The binder, an antibody Fv, covered a mostly helical face of a bacterial antibiotic biosynthesis monooxygenase, where a hydrophobic stretch of helix and loop was bordered by lysines and arginines. All structures and binding effects described here were predicted by a model, and none is an experimental finding.

Target: MDLIVVLTAKDTGNAAVLRELLATQATLSRKEPGCIRFEIFESQTAPGTFIVVERWQSQEALDVHRKAEAITTVYIPKILPLVERTLHVCTVLPGT

Starting Fv: VH: QVQLVQSGAEVKKPGASVKVSCKASGYTFTDSVIHWVRQAPGQGLEWMGYILPDYDVAKYHQNFKDRVTMTRDTSISTAYMELSRLRSDDTAVYYCARLGVPREGGDDGDYWGQGTTVTVSS VL: DIVMSQSPSSLSASVGDRVTITCKSSQSNYDPEFDDILRAWYQQKPGKSPKLLIYWASKRASGVPDRFSGSGSGTDFTLTISSLQPEDFATYYCQQSYSGFTFGQGTKLEIK

Predicted complex (target, then binder):
């Protein structure tokens, strides 16, 4: 399961807080069973924009993640209210 | 054991400001978001905004963003909501609440203050 | 802002009745990842603060009797009380927390 999540701060003044929150989110998510990849990039050209690259072993692992500590204590209560969110469910292009 | 205790009722004139306090106990104050919700007489619940106490960052509903300020003092585990330029339709009960997403094996409840009645009349 | 519309706005029912309250988003605000996690139901009795009944669309909060159940996904959610008791006289609110934090307009339940 490959996901790209684009998070755009509603207020770019919150970029520093979002960096800290997203770092916590990534640390907690990487500890979860079935998390293969969880990396966060900050755009150098679009202020307050963050790109989350995720890979989960299965749909079941992703379903557990949706209710886990990273989601319930950090992402939903603290990150989501500060951002606009776009989810892309992806397939890796062959040969890349 | 988790408690949110609010300041007492207020009577204000139009154009004034009100500042409501919400003192938290029974948990680590900076671990949870504090929401402010109001309810006018005979009306439903209206979300006003929240504060992240660990970062002193607030998010306000669009209807209040020009008149509301949410702050906190972590040394006394207290959140504040200040509403300025009061009008008669700001008459309501104002609640603070810890409205997190519950977790398995953790505290799965929400906690509400007792409410603060603010009456705005000329 | 996401608008949550409840139906009915009020109802009267007898002890022992099965009651269903529905909640619908006024526009497409579906998120395929978090839709069912970010739905809750609250109960409020006259003169009291609201109380969480249901979270994650269907999970009962601690101390909530099993006659209360929640279901649904996407834009449509329901709260069901399978056998109404006298203490269930209250106003019920649905709530979402995906984009901001909003409540439905409420459903007032009166016991006949």
């Amino acid at each position: 399961m490959d996901l790209i999540v684009v998070l755009t701060a509603k207020d770019t003044g919150n970029a520093a807080v979002l960096r800290e929150l997203l770092a916590t989110q990534a640390t907690l998510s990487r500890k979860e069973p079935g998390c293969i990849r969880f990396e966060i990039f900050e755009s150098q050209t679009a202020p307050g924009t963050f790109i989350v690259v995720e890979r989960w072993q299965s749909q079941e692992a992703l379903d557990v993640h949706r209710k886990a500590e990273a989601i319930t204590t950090v992402y939903i209560p603290k990150i989501l209210p500060l951002v606009e969110r776009t989810l892309h469910v992806c397939t890796v292009l062959p040969g890349t | 054991q988790v408690q949110l205790v609010q300041s007492g009722a207020e009577v204000k004139k139009p154009g004034a400001s009100v500042k409501v306090s919400c003192k938290a106990s029974g948990y680590t104050f900076t671990d949870s978001v504090i929401h402010w919700v109001r309810q006018a007489p005979g009306q439903g619940l209206e979300w006003m905004g929240y504060i992240l106490p660990d970062y002193d960052v607030a998010k306000y509903h669009q209807n209040f963003k020009d008149r509301v300020t949410m702050t906190r003092d972590t040394s006394i585990s207290t959140a504040y909501m200040e509403l300025s330029r009061l009008r008669s339709d700001d008459t309501a009960v104002y609640y603070c609440a810890r409205l997190g997403v519950p977790r398995e094996g953790g505290d799965d409840g929400d906690y509400w203050g007792q409410g603060t009645t603010v009456t705005v009349s000329s | 802002d996401i608008v949550m519309s409840q139906s009915p706005s009020s109802l009267s029912a007898s002890v022992g009745d099965r009651v269903t309250i529905t909640c619908k988003s006024s526009q497409s605000n579906y998120d395929p990842e978090f839709d069912d996690i970010l739905r809750a139901w609250y109960q409020q009795k006259p003169g009291k603060s609201p109380k969480l009944l249901i979270y994650w669309a269907s999970k009962r909060a601690s101390g909530v009797p099993d006659r209360f159940s929640g279901s649904g996904s996407g834009t449509d959610f329901t709260l069901t009380i399978s056998s109404l008791q006298p203490e269930d006289f209250a106003t019920y609110y649905c709530q979402q927390s995906y984009s901001g934090f909003t409540f439905g307009q409420g459903t007032k339940l009166e016991i006949k």

HC and LC denote the binder's heavy and light chains, and numbering is sequential along each chain. Initially, the first LC loop placed F34 against target I71, Y75 and R85, while its acidic residues paired with target R66 and R85. The third HC loop reached target E69, T72, T73 and I76, and the second covered target V17, E20, L21, K78 and P81. Each mutant was built on and compared with the baseline, meaning the best design so far.

## Mutant 1

HC I34M with LC I37P made binding far less likely, by the model. LC I37 had rested against target R66, whereas HC I34 had no stable contact. The mutant could not be placed reliably. Proline may have distorted the LC loop, though the methionine could also have contributed.

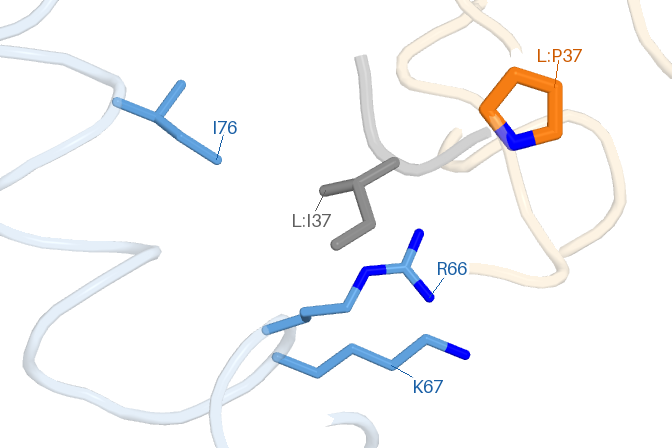
LC I37P near target R66, K67 and I76, with the old side chain gray, the new one orange and target residues blue. Throughout, dashed lines are the polar contacts of just the one model drawn; a bond that most other predictions lack is treated as absent in the text.

## Mutant 2

HC D31E and V101G left the predicted likelihood of binding about the same. Glycine gave up the valine's packing on target T72 and I76, but HC P102 and LC W56 now met T72, and HC E31 made a backbone hydrogen bond to target K78. These gains may have offset the loss. Neither mutation was kept.

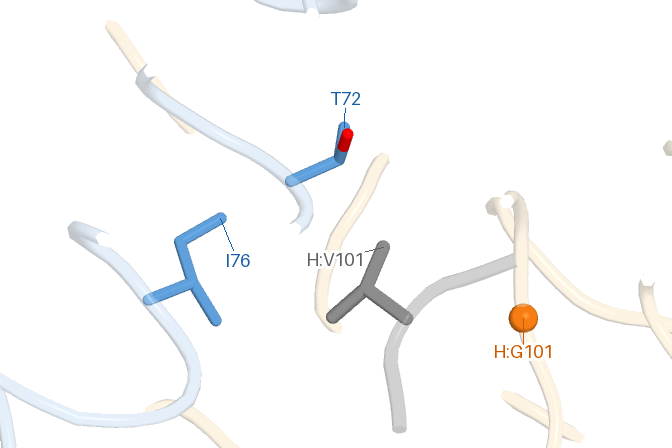
HC V101G beside target T72 and I76.

## Mutant 3

With HC R103Y and LC W56G, the Fv was predicted to be much less likely to bind. HC R103 had lain against target E69 and T73, forming a salt bridge with E69, and LC W56 had covered target K67. No dependable pose emerged, and the lost charge could not be separated from the lost indole as a cause.

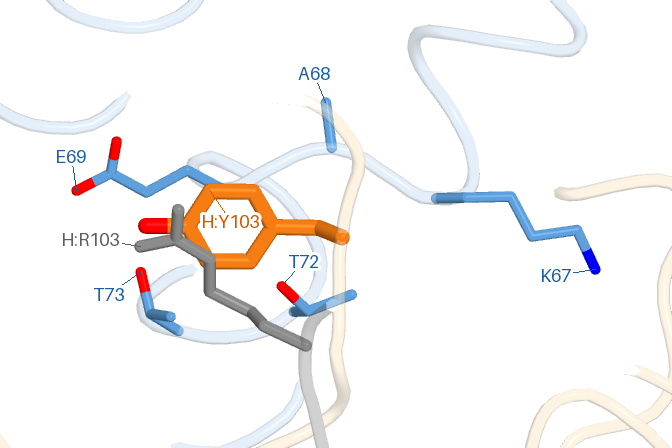
HC R103Y among target K67, A68, E69, T72 and T73.

## Mutant 4

HC T28I plus LC I37V was about as likely to bind as the baseline, by the model, and was set aside. HC position 28 had no lasting contact either way. LC V37 kept target R66 and added K67 and I76, while LC E33 stopped packing on R66. A smaller branched side chain apparently served equally well.

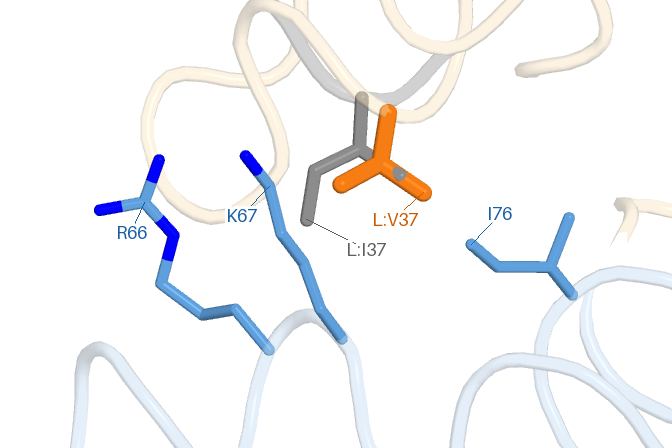
LC I37V next to target R66, K67 and I76.

## Mutant 5

HC D54Q and Y55K sharply lowered the modelled likelihood of binding. The aspartate had formed a salt bridge with target K78, and the tyrosine had lain across target V17, E20 and L21. There was no trustworthy new pose, but removing an acid and adding a lysine plausibly suited this basic, partly hydrophobic surface poorly.

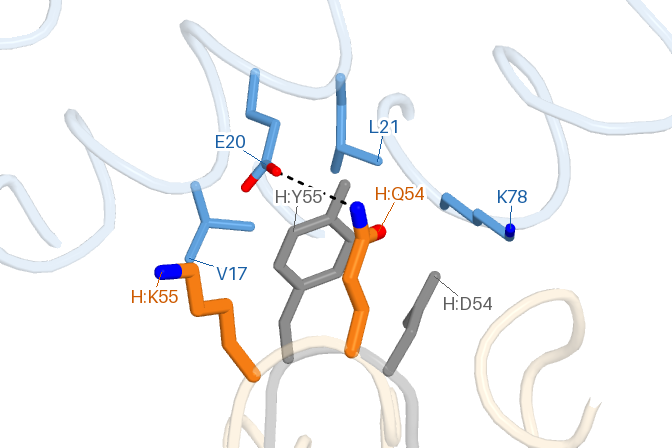
HC D54Q and Y55K with target V17, E20, L21 and K78.

## Mutant 6

Combining HC V33W, HC Y50R and LC F34R gave a design far less likely to bind, according to the model. HC V33 and Y50 had contacted target P77 and P81, respectively, and LC F34 had sat by target I71, Y75 and R85. The new placement was uncertain. Crowding at the prolines and repulsion from R85 were both possible causes.

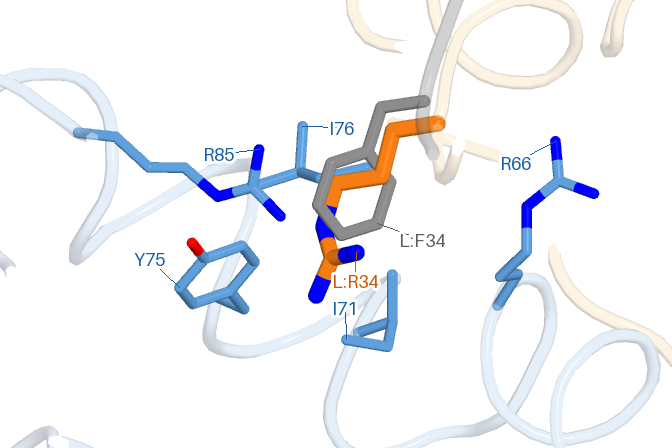
LC F34R amid target R66, I71, Y75, I76 and R85.

## Mutant 7

After LC F34N and Y98F, the model found binding much less likely. It settled on no convincing pose. Because LC Y98 had lacked a stable contact, the likelier culprit was replacing the ring against target I71, Y75 and R85 with a small polar amide.

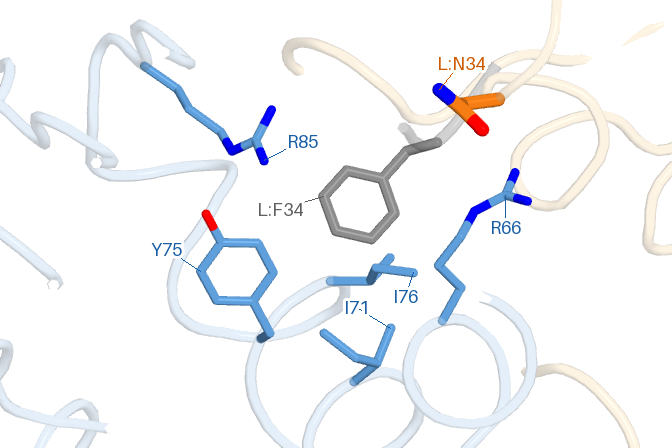
LC F34N near target R66, I71, Y75, I76 and R85.

## Mutant 8

HC Y55F with LC F34L hardly changed the predicted chance of binding. HC F55 retained target V17, E20 and L21, suggesting that the hydroxyl was dispensable. LC L34 packed only on target Y75, yet this hydrophobic replacement seemed adequate. The starting design remained the baseline.

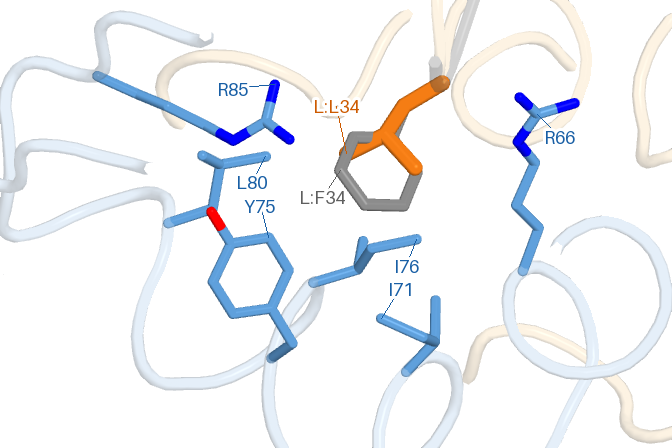
LC F34L with target R66, I71, Y75, I76, L80 and R85.

## Mutant 9

HC Y50N, LC F34I and LC I37F together were far less likely to bind, by the model. The original residues had met target P81, the I71/Y75/R85 patch and R66, respectively. Although no reliable pose showed what changed, both LC replacements were hydrophobic, so either their shape mattered or losing the HC tyrosine was costly.

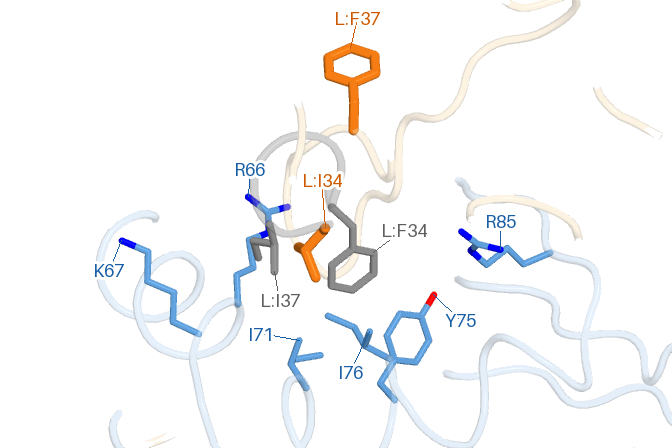
LC F34I and I37F by target R66, K67, I71, Y75, I76 and R85.

## Mutant 10

HC Y55H and LC P32E made the Fv more likely to bind, by the model, and it became the baseline. Histidine preserved packing on target V17 and L21 while hydrogen bonding to E20. LC P32 had only grazed target L87, and E32 made no consistent contact, but LC D36 gained a salt bridge with target K67. Either mutation could have supplied the benefit.

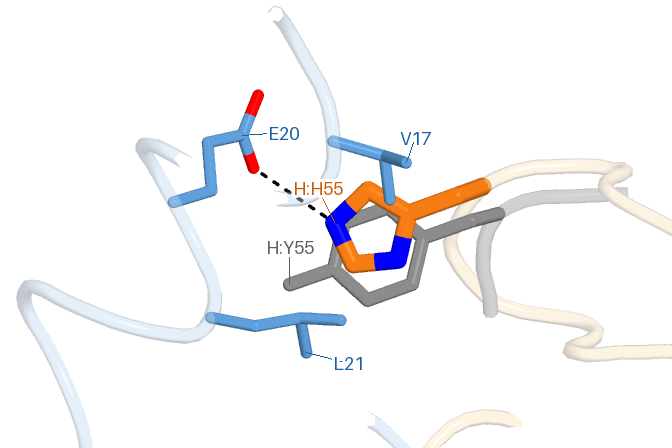
HC Y55H against target V17, E20 and L21.

## Mutant 11

HC H55F plus LC D35K left binding about equally likely in the model, and neither was carried forward. Phenylalanine packed on target V17, E20 and L21 without the hydrogen bond. LC position 35, previously out of steady contact, now put a positive charge near target R66, and the bridge from LC D36 to target K67 disappeared. The contacts did not explain why this cost so little.

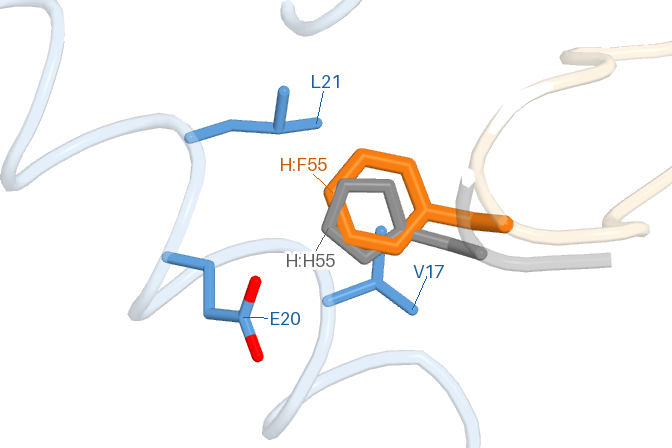
HC H55F beside target V17, E20 and L21.

## Mutant 12

HC S32D and D108H raised the predicted likelihood of binding, and both joined the baseline. Neither position held a target contact before or after, so the contacts offered no explanation. An indirect effect on the shape of the first or third HC loop was possible.

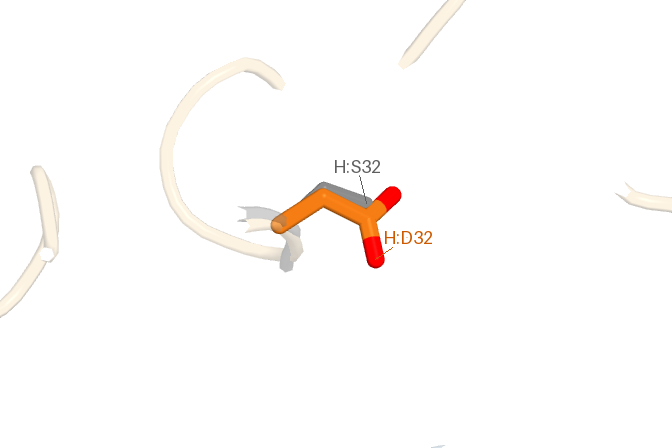
HC S32D, with no target residue close enough to draw.

## Mutant 13

LC F34H with S97R was much less likely to bind, in the model's estimate. Histidine kept the phenylalanine's contacts with target R66, I71 and Y75 but lost R85, against which LC D31 now packed. LC position 97 went from brushing target I76 to brushing L80. A more polar ring, or extra positive charge near a basic surface, may have been responsible.

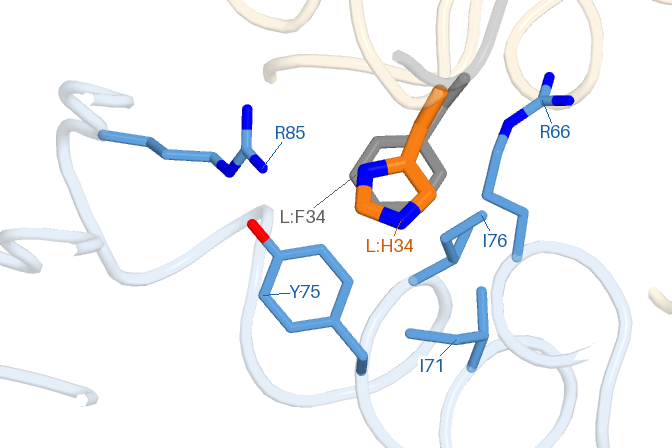
LC F34H among target R66, I71, Y75, I76 and R85.

## Mutant 14

With HC R103K and LC I37P, predicted binding became far less likely. In this baseline, the arginine had packed on target E69 and T72, and the isoleucine on target K67 and I76. The mutant had no well-defined pose. A second steep drop with LC proline 37 cast suspicion on it, although it was never tested alone.

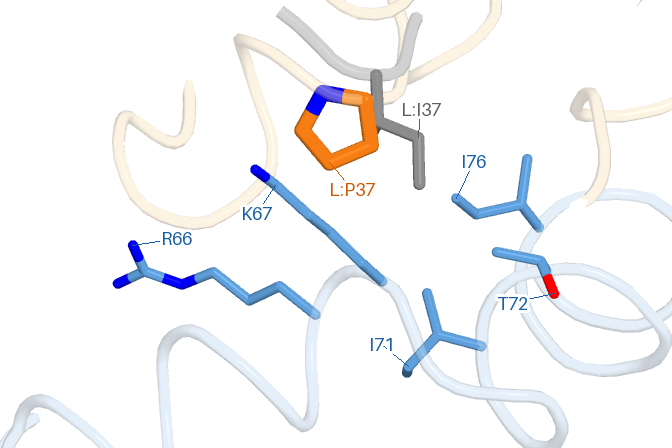
LC I37P near target R66, K67, I71, T72 and I76.

## Mutant 15

HC D31N and LC F34V greatly reduced the computed likelihood of binding. HC N31 preserved the backbone hydrogen bond to target K78. LC V34 touched target Y75 and I76 but relinquished R66, I71 and R85, and LC E33 lost its salt bridge to R66. Valine was probably too short to stand in for the ring.

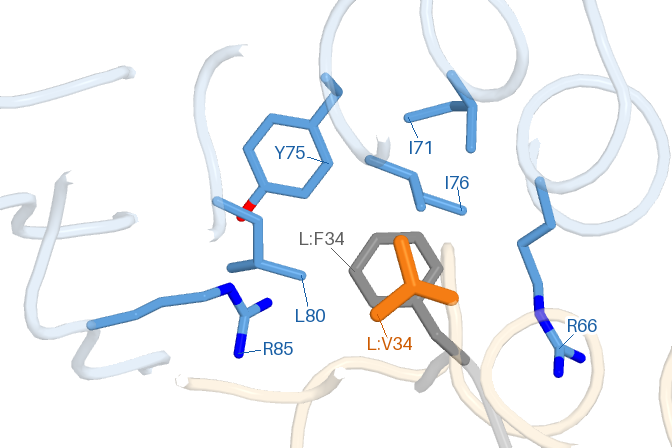
LC F34V with target R66, I71, Y75, I76, L80 and R85.

## Mutant 16

HC Y50M, HC V101Y and LC E33G produced an Fv more likely to bind, by the model, and all three were kept. Methionine maintained contact with target P81, HC Y101 added target P77 to T72 and I76, and HC V57 gained target L82. LC G33 merely skimmed target R66, having shed the glutamate's salt bridges to R66 and R85, and LC D36 lost its bridge to target K67. Broader hydrophobic packing may have outweighed those losses, but no mutation was isolated.

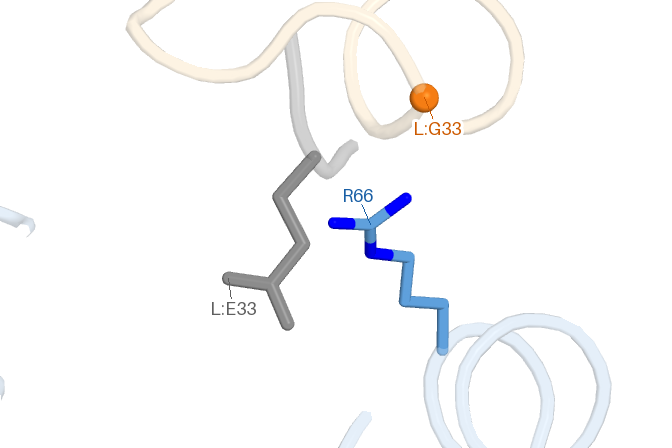
LC E33G beside target R66.

## The resulting design

Mutant 16 was the best overall and was predicted to be far more likely to bind than the start. It carried HC S32D, Y50M, Y55H, V101Y and D108H, along with LC P32E and E33G.

Final Fv: VH: QVQLVQSGAEVKKPGASVKVSCKASGYTFTDDVIHWVRQAPGQGLEWMGMILPDHDVAKYHQNFKDRVTMTRDTSISTAYMELSRLRSDDTAVYYCARLGYPREGGDHGDYWGQGTTVTVSS VL: DIVMSQSPSSLSASVGDRVTITCKSSQSNYDEGFDDILRAWYQQKPGKSPKLLIYWASKRASGVPDRFSGSGSGTDFTLTISSLQPEDFATYYCQQSYSGFTFGQGTKLEIK

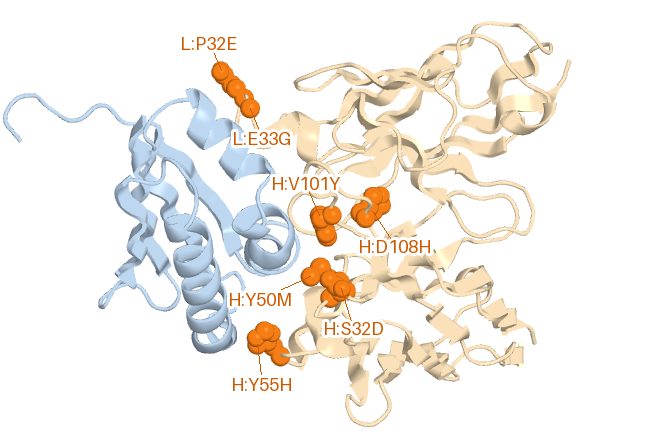
The final complex, with the target pale blue, the binder pale orange and side chains that differ from the start as orange spheres.

The predictions favored hydrophobic coverage of the target from I71 to L82. On the LC, that meant phenylalanine at 34, with leucine tolerated, and aliphatic side chains at 37 and 38 against target I76. On the HC, the best design used V33 and Y101 around target P77, M50 on P81 and V57 on L82. HC position 55 suited a ring over target V17 and L21, with histidine also able to hydrogen bond to E20.

Around the edge, LC D31 paired with target R85, LC W56 covered target K67, and HC R103 met target T73. Several other salt bridges appeared expendable. Although every mutation came with a partner, the predictions argued against polar, charged or beta-branched residues at LC 34, proline at LC 37, and the combinations that put new positive charge on the hydrophobic contacts at HC 50 or 55.